Designing a minibinder against Lin0093

How do you cover a surface where aromatic and aliphatic side chains sit among charged groups, and where much of the site is made of loops? That is the problem the Lin0093 protein poses: a binder has to bury the greasy parts without leaving polar groups stripped of water and short of partners.

The target sequence is: MILYGVVTYNEVTEWTTDFLTAKKWLENAKQVFYDGELDEDYYVALIKLDVEAFLYDKYDKETDLSDQLHDEAETMKEYCLLLDDDGTYMVKEVAK

Our starting minibinder, 63 residues long, is: SRRSERRAFRSRAEADAEIRRLIRELRARGTPRALFLADLPEMLHETGGISSDEAYDALMDLL

Predicted starting complex, target first:
Amino acid sequence: MILYGVVTYNEVTEWTTDFLTAKKWLENAKQVFYDGELDEDYYVALIKLDVEAFLYDKYDKETDLSDQLHDEAETMKEYCLLLDDDGTYMVKEVAK
Amino acid sequence: SRRSERRAFRSRAEADAEIRRLIRELRARGTPRALFLADLPEMLHETGGISSDEAYDALMDLL
Repeated sequence: MILYGVVTYNEVTEWTTDFLTAKKWLENAKQVFYDGELDEDYYVALIKLDVEAFLYDKYDKETDLSDQLHDEAETMKEYCLLLDDDGTYMVKEVAK
Repeated sequence: SRRSERRAFRSRAEADAEIRRLIRELRARGTPRALFLADLPEMLHETGGISSDEAYDALMDLL
């Protein structure tokens, strides 16, 4: 079972098994961060976790589950705000 | 595996009751894996990422 999440403001608050739902969340997150105060350190990422590959022996019930899932998740796509040559902020995919 | 066979529920109340029963059994087992499997469907359901039927199906896939 694969979980998908979207990182916004350096956290993941929602997870889904539906990839298309996660893609919709990603596109919404990419659009919405133009509406706020721009922060050059701000980023949005689509992440995934294979639940069967999770390190169960390290599971700590006293720590937030979403944070523990995030620590083991893989980044699929990452976007940031970069300043273009004309001084306009643009959402750009982070080069690997 | 007989754990891969799914029950069909016709009401949210039936699915919720079965999920609570399975979570209770997993928490009684008390291993790190069982505690993780008890907490994961609850988080997914609380955040609205899945319905009660989907939470039950996800739990059954992991068992």

Every structure and binding effect here is computed, a presumably reasonable guess rather than a measurement.

At the start, the binder works mostly through its second helix. Its Phe36 sits among the target's Val51, Phe54, Tyr56, Tyr59, Leu65 and Leu69, while its Leu44 rests on the target's Leu3 and Trp15. Each round is compared with the best design so far, the incumbent.

Round one combines F36I in helix 2 with I50L in the following loop. Should these changes be made, recognition of the target is predicted to deteriorate sharply. The binder gives up a well-surrounded ring and alters a loop residue that only grazed the target's Thr17. The variant cannot be placed reliably, so we cannot divide the blame, and we keep the start.

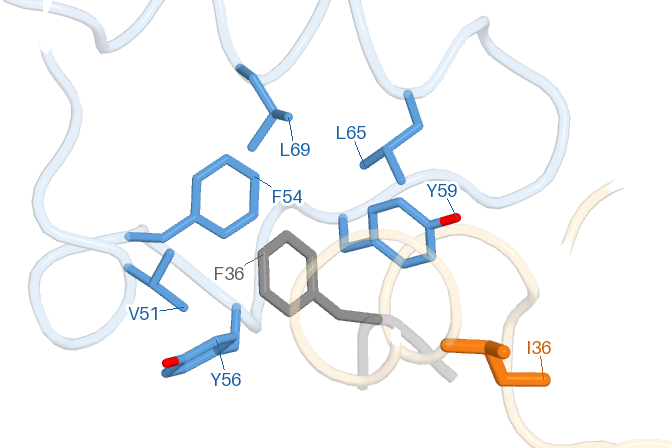
F36I is laid onto the earlier pose, with the old side chain gray, the new one orange, and target residues including Phe54, Tyr56 and Tyr59 blue. Only one of the repeated predictions is pictured each time, with dashes for its possible hydrogen bonds; the text goes by what most predictions agree on, which may be fewer bonds.

Round two tries P32L and L40Q, both in helix 2. This double mutation severely compromises predicted affinity, leaving no trustworthy pose. The binder's Pro32 made only glancing contacts, but its Leu40 lay against the target's Val51 and Leu65. Burying a polar amide there is plausibly costly, although the proline change may contribute.

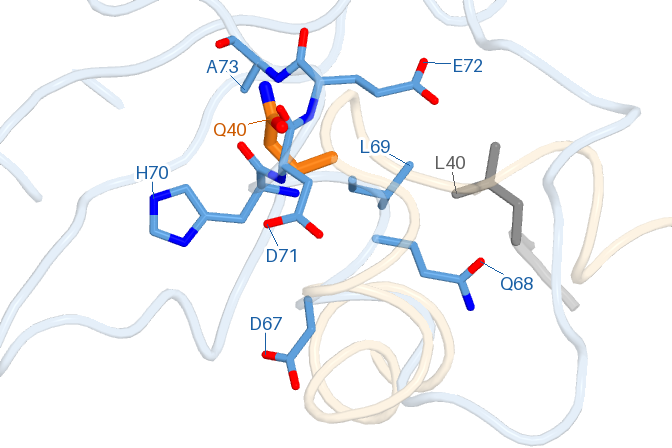
L40Q is laid onto the earlier pose, with target residues Asp67 through Ala73.

Round three pairs F36I with P41F. This variant's modelled engagement with the target intensifies, and it becomes the incumbent. Binder Ile36 makes a smaller patch, on the target's Leu55 and Tyr59, while Phe41 reaches the target's Met1 where proline had no steady partner. The binder's Arg33, Leu35 and Asp39 lose their packing against the target tyrosines, but its Leu37 meets target Leu55 and its Gly49 backbone hydrogen-bonds to target Thr16 and Thr17. Removing a mid-helix proline and adding a ring is an attractive explanation, though neither change is tested alone.

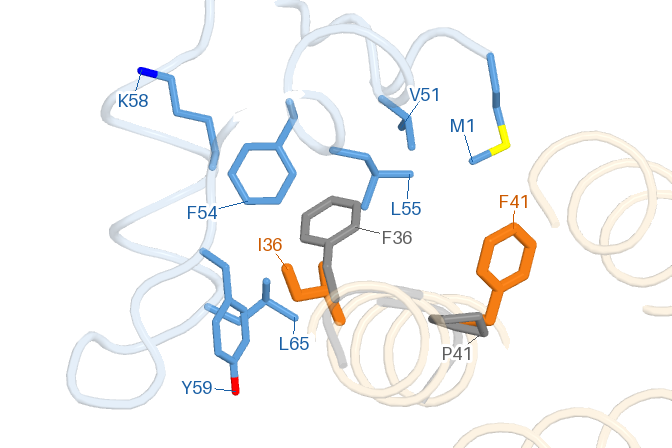
F36I and P41F appear with target residues including Met1, Leu55 and Tyr59.

Round four brings M60R and D61R to helix 3. With these changes, recognition is expected to deteriorate, so the incumbent stays. Neither original residue has a steady target contact, and the variant has no dependable pose. The contacts do not explain this result.

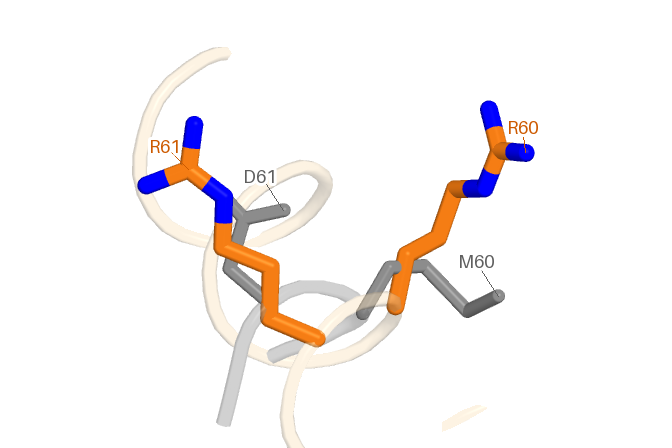
M60R and D61R are laid onto the earlier pose, with no target residue close enough to draw.

Round five stays in helix 3 with E54F and L62K. The pair greatly compromises computed affinity, and no convincing complex emerges. The binder's Glu54 hydrogen-bonded to the target's Thr17, which a phenylalanine side chain cannot do. Its Leu62 leaned on the target's Val51 and Glu52, and lysine would bring a charge to that packing. Either loss could matter.

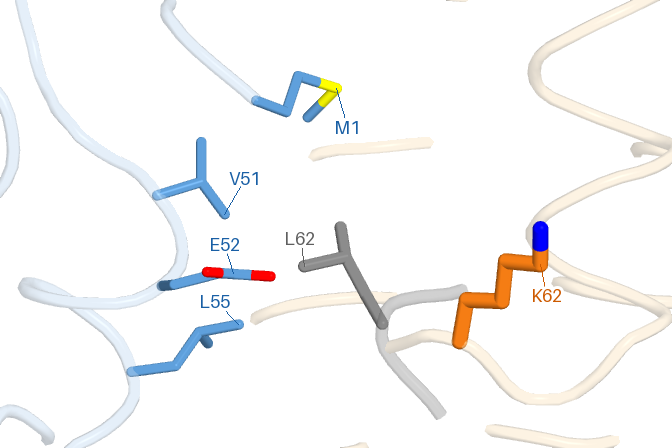
L62K is laid onto the earlier pose beside the target's Met1, Val51, Glu52 and Leu55.

Round six tests L44I with I50Y. Predicted engagement fades badly, and the binder's placement becomes uncertain. In the incumbent, Leu44 fits against the target's strand residue Leu3 and loop residue Trp15, and Ile50 covers the target's Thr17. Isoleucine branches closer to the backbone than leucine, and tyrosine is much larger than isoleucine, so either may fit poorly.

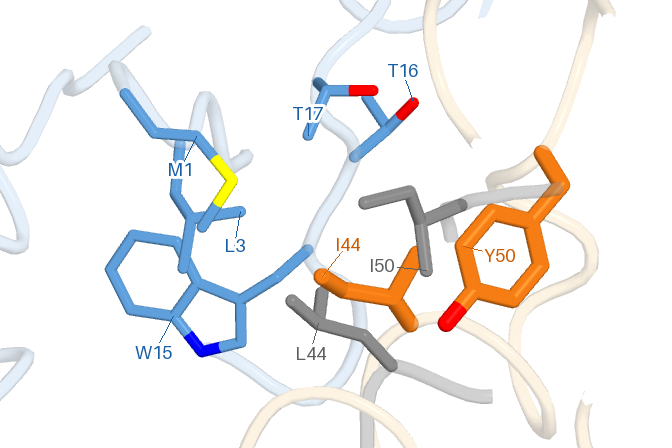
L44I and I50Y appear with the target's Met1, Leu3, Trp15, Thr16 and Thr17.

Round seven introduces I36Y and A58Y. Make these changes, and recognition is predicted to improve greatly, so both are carried forward. Binder Tyr36 nestles among the target's Phe54, Tyr56, Tyr59, Leu65 and Leu69 and hydrogen-bonds to the backbone of target Val51. In helix 3, Tyr58 lies against the target's Met1, which alanine hardly reached. The binder's Arg33, Asp39 and Met43 also regain packing on target Tyr56, Tyr59 and Leu65, respectively, while its Leu37 leaves target Leu55. A ring probably fills this pocket better than isoleucine, but the two changes share the credit.

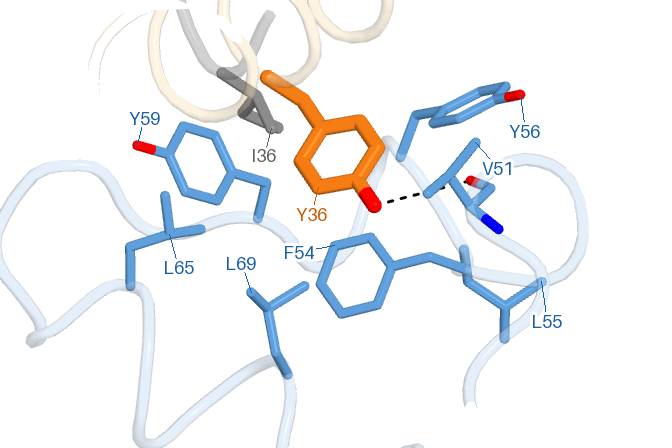
I36Y appears among target residues including Val51, Phe54, Tyr56 and Tyr59.

Round eight revisits those positions with Y36F and Y58R. The mutations boost predicted affinity, giving us a new incumbent. Binder Phe36 keeps the same packing partners without the hydrogen bond, and Arg58 still rests on the target's Met1. Perhaps the tyrosine hydroxyl never repaid the cost of leaving water, or perhaps arginine better suits position 58. The contacts are too similar to decide.

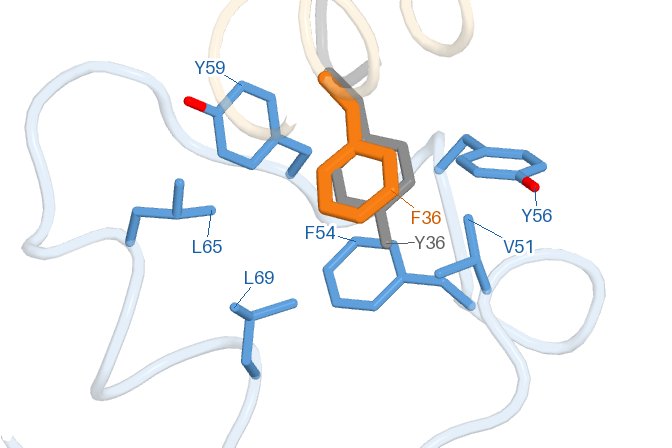
Y36F appears with the target's Val51, Phe54, Tyr56, Tyr59, Leu65 and Leu69.

Round nine combines R33E and L44F in helix 2. This variant's engagement is expected to fade steeply, and it yields no reliable pose. The incumbent's Arg33 forms a salt bridge with the target's Glu52 and lies against its Tyr56, so glutamate would set like charges together. Phenylalanine at binder position 44 may also crowd the target's Leu3 and Trp15.

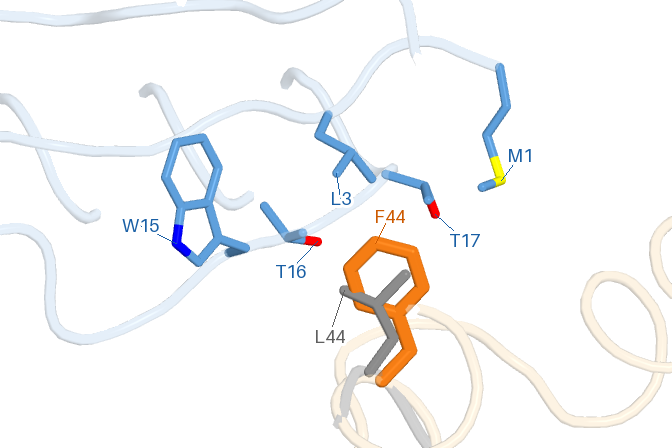
L44F is laid onto the earlier pose near target residues including Leu3 and Trp15.

Round ten tries L35Y and R58V. Should both be made, modelled recognition will deteriorate. Binder Tyr35 settles against the target's Tyr59, which leucine only brushed, but Val58 has no steady hold on the target's Met1. The binder also loses Pro32's contact with target Tyr56 and the Arg33 salt bridge. Valine may simply be too short, and the added ring apparently does not compensate.

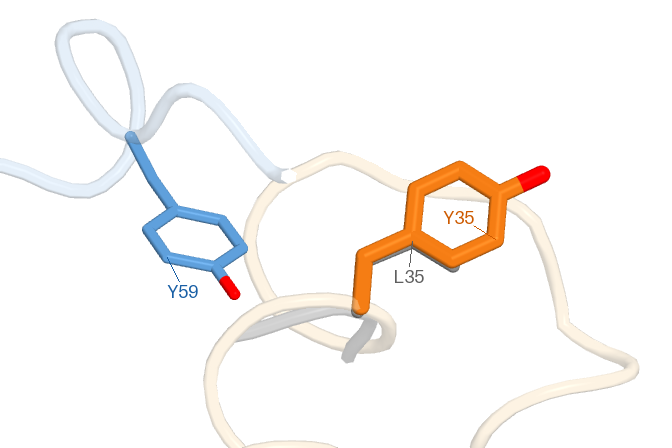
L35Y appears beside the target's Tyr59.

Round eleven pairs L35F with M43I, both in helix 2. Together they compromise predicted affinity. Binder Phe35, like leucine, merely skims the target's Tyr59. Binder Met43 spanned the target's Trp15 and Leu65, whereas isoleucine keeps only Leu65, and the binder's Pro32 again leaves target Tyr56. Methionine's long, flexible chain may be what bridges that gap.

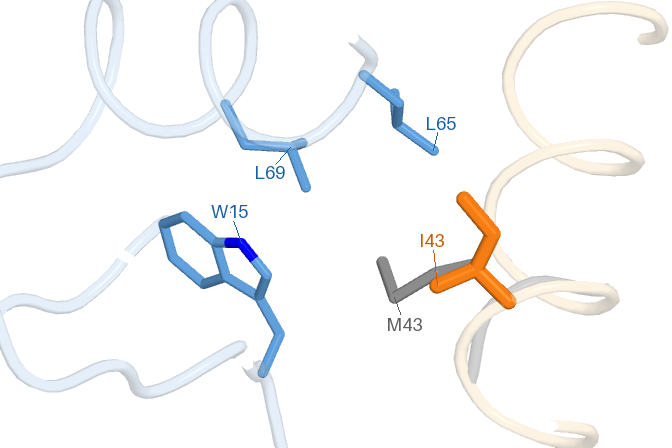
M43I appears with the target's Trp15, Leu65 and Leu69.

Round twelve tests R33Y and L44V. Computed engagement fades dramatically, and the binder sits in a different pose. Its Tyr33 now packs against and hydrogen-bonds to the target's Trp15, with the old salt bridge gone. Its Val44 leaves the target's Leu3 and Trp15 for Met1, Val51, Glu52 and Leu55. These new contacts seem a poor exchange for the old arrangement.

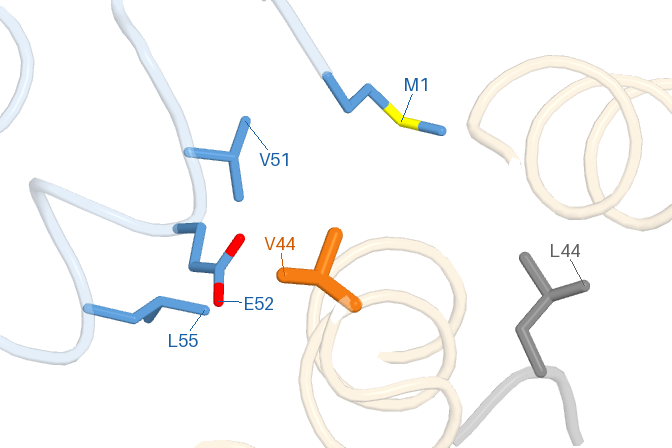
L44V is shown with the old binder laid onto the new pose, near the target's Met1, Val51, Glu52 and Leu55.

Round thirteen swaps two charges in helix 2 for hydrophobic groups, with R33L and D39F. If we do this, recognition is predicted to deteriorate severely. Binder Leu33 touches target Leu55 in place of Glu52 and Tyr56, and binder Phe39 trades a hydrogen bond and packing with target Tyr59 for packing on Leu65. The binder's Phe36 exchanges target Tyr56 for Leu55, and its Met43 loses target Leu65. I infer that the polar contacts help hold the helix in position.

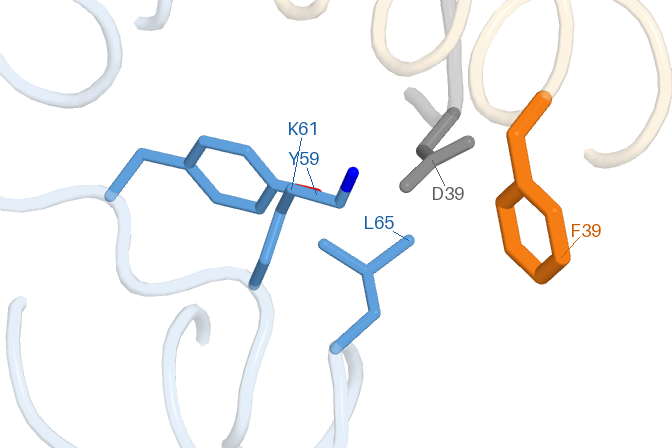
D39F appears with the target's Tyr59, Lys61 and Leu65.

Round fourteen combines D39F with L44T. These mutations heavily compromise expected affinity, and the complex cannot be modelled with confidence. The binder loses the carboxylate that bonded to the target's Tyr59, and offers a small polar threonine to the target's Leu3 and Trp15. Both are plausible liabilities.

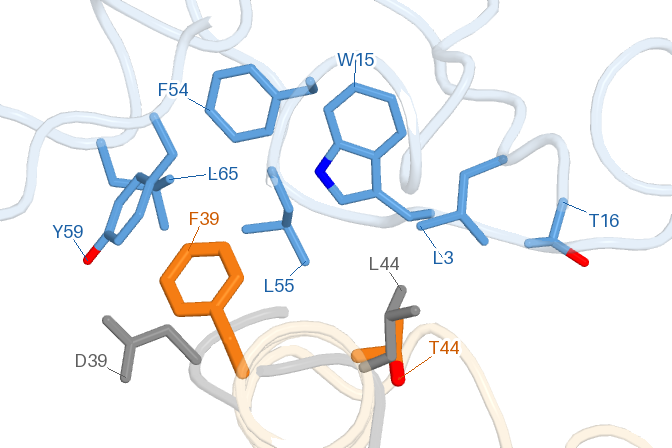
L44T and D39F appear with target residues including Leu3, Trp15 and Tyr59.

Round fifteen tries R33Y with L44A. The variant's predicted engagement falls far below the incumbent's, with no credible pose to inspect. Tyrosine cannot replace the salt bridge to the target's Glu52, and alanine would probably leave a gap beside its Leu3 and Trp15.

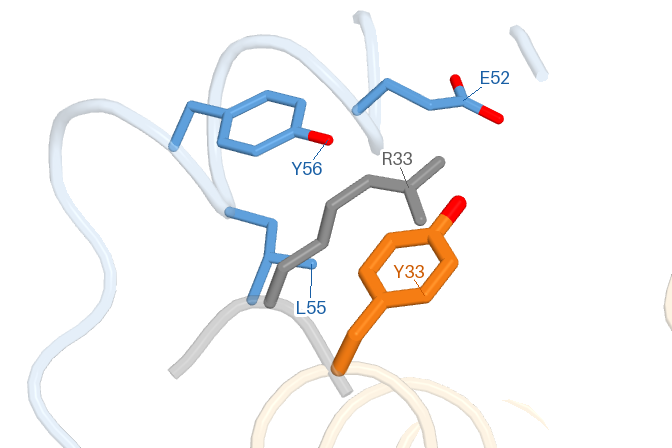
R33Y appears with the target's Glu52, Leu55 and Tyr56.

Round sixteen makes G49H in the loop and R58L in helix 3. Should these be made, recognition is expected to deteriorate, and the incumbent stands. Binder Gly49 made backbone hydrogen bonds to the target's Thr16 and Thr17; histidine instead touches its Thr13 and pairs backbones with its Trp15. Binder Leu58 keeps target Met1 and adds Thr17. The pose shifts, taking the binder's Pro32, Arg33 and Phe36 off target Tyr56 and bringing the latter two onto target Leu55. Glycine's flexibility may be what permits the original pairing.

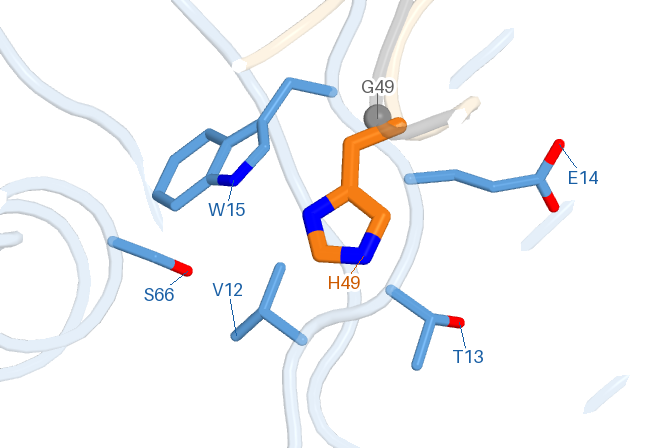
G49H is shown with the old binder laid onto the new pose, near target residues including Thr13 and Trp15.

The best design overall comes from round eight. It differs from the start only by P41F and A58R, yet is predicted to bind far better, with a confidently modelled interface.

Its sequence is: SRRSERRAFRSRAEADAEIRRLIRELRARGTPRALFLADLFEMLHETGGISSDEAYDRLMDLL

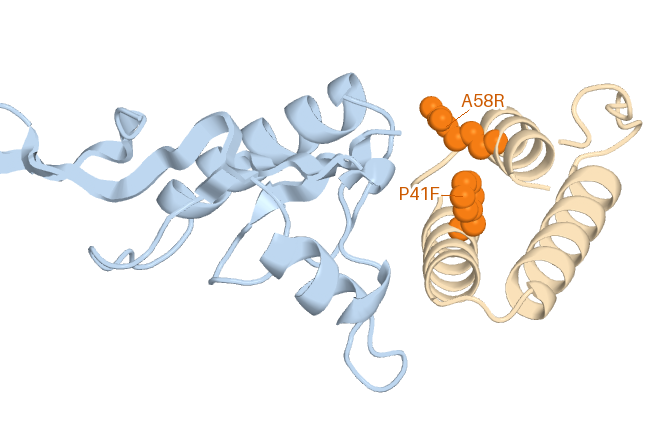
The whole final complex has the target pale blue, the binder pale orange, and side chains that differ from the start as orange spheres.

So what does this target want? Because the changes came in pairs, each preference is an inference. The predictions favor a hydrophobic face on binder helix 2. That means an aromatic ring at position 36 for the target pocket around Phe54, Tyr56 and Tyr59, leucines at 40 and 44 for the target's Val51, Leu3 and Trp15, and methionine at 43 between its Trp15 and Leu65. To cover the target's Met1, they favor phenylalanine at 41 and a long side chain such as arginine at 58.

Around that face, they favor specific polar partners: binder Arg33 for target Glu52, binder Asp39 for target Tyr59, and the binder's Gly49 backbone for target Thr16 and Thr17, with binder Ile50 and Glu54 also meeting Thr17. They disfavor trading those charged partners for greasy groups, placing polar side chains at 40 or 62, and adding arginines at 60 and 61 together. Most consistently, they favor leaving binder Leu44 alone, since every variant that replaces it, whatever the accompanying change, is predicted to bind far worse.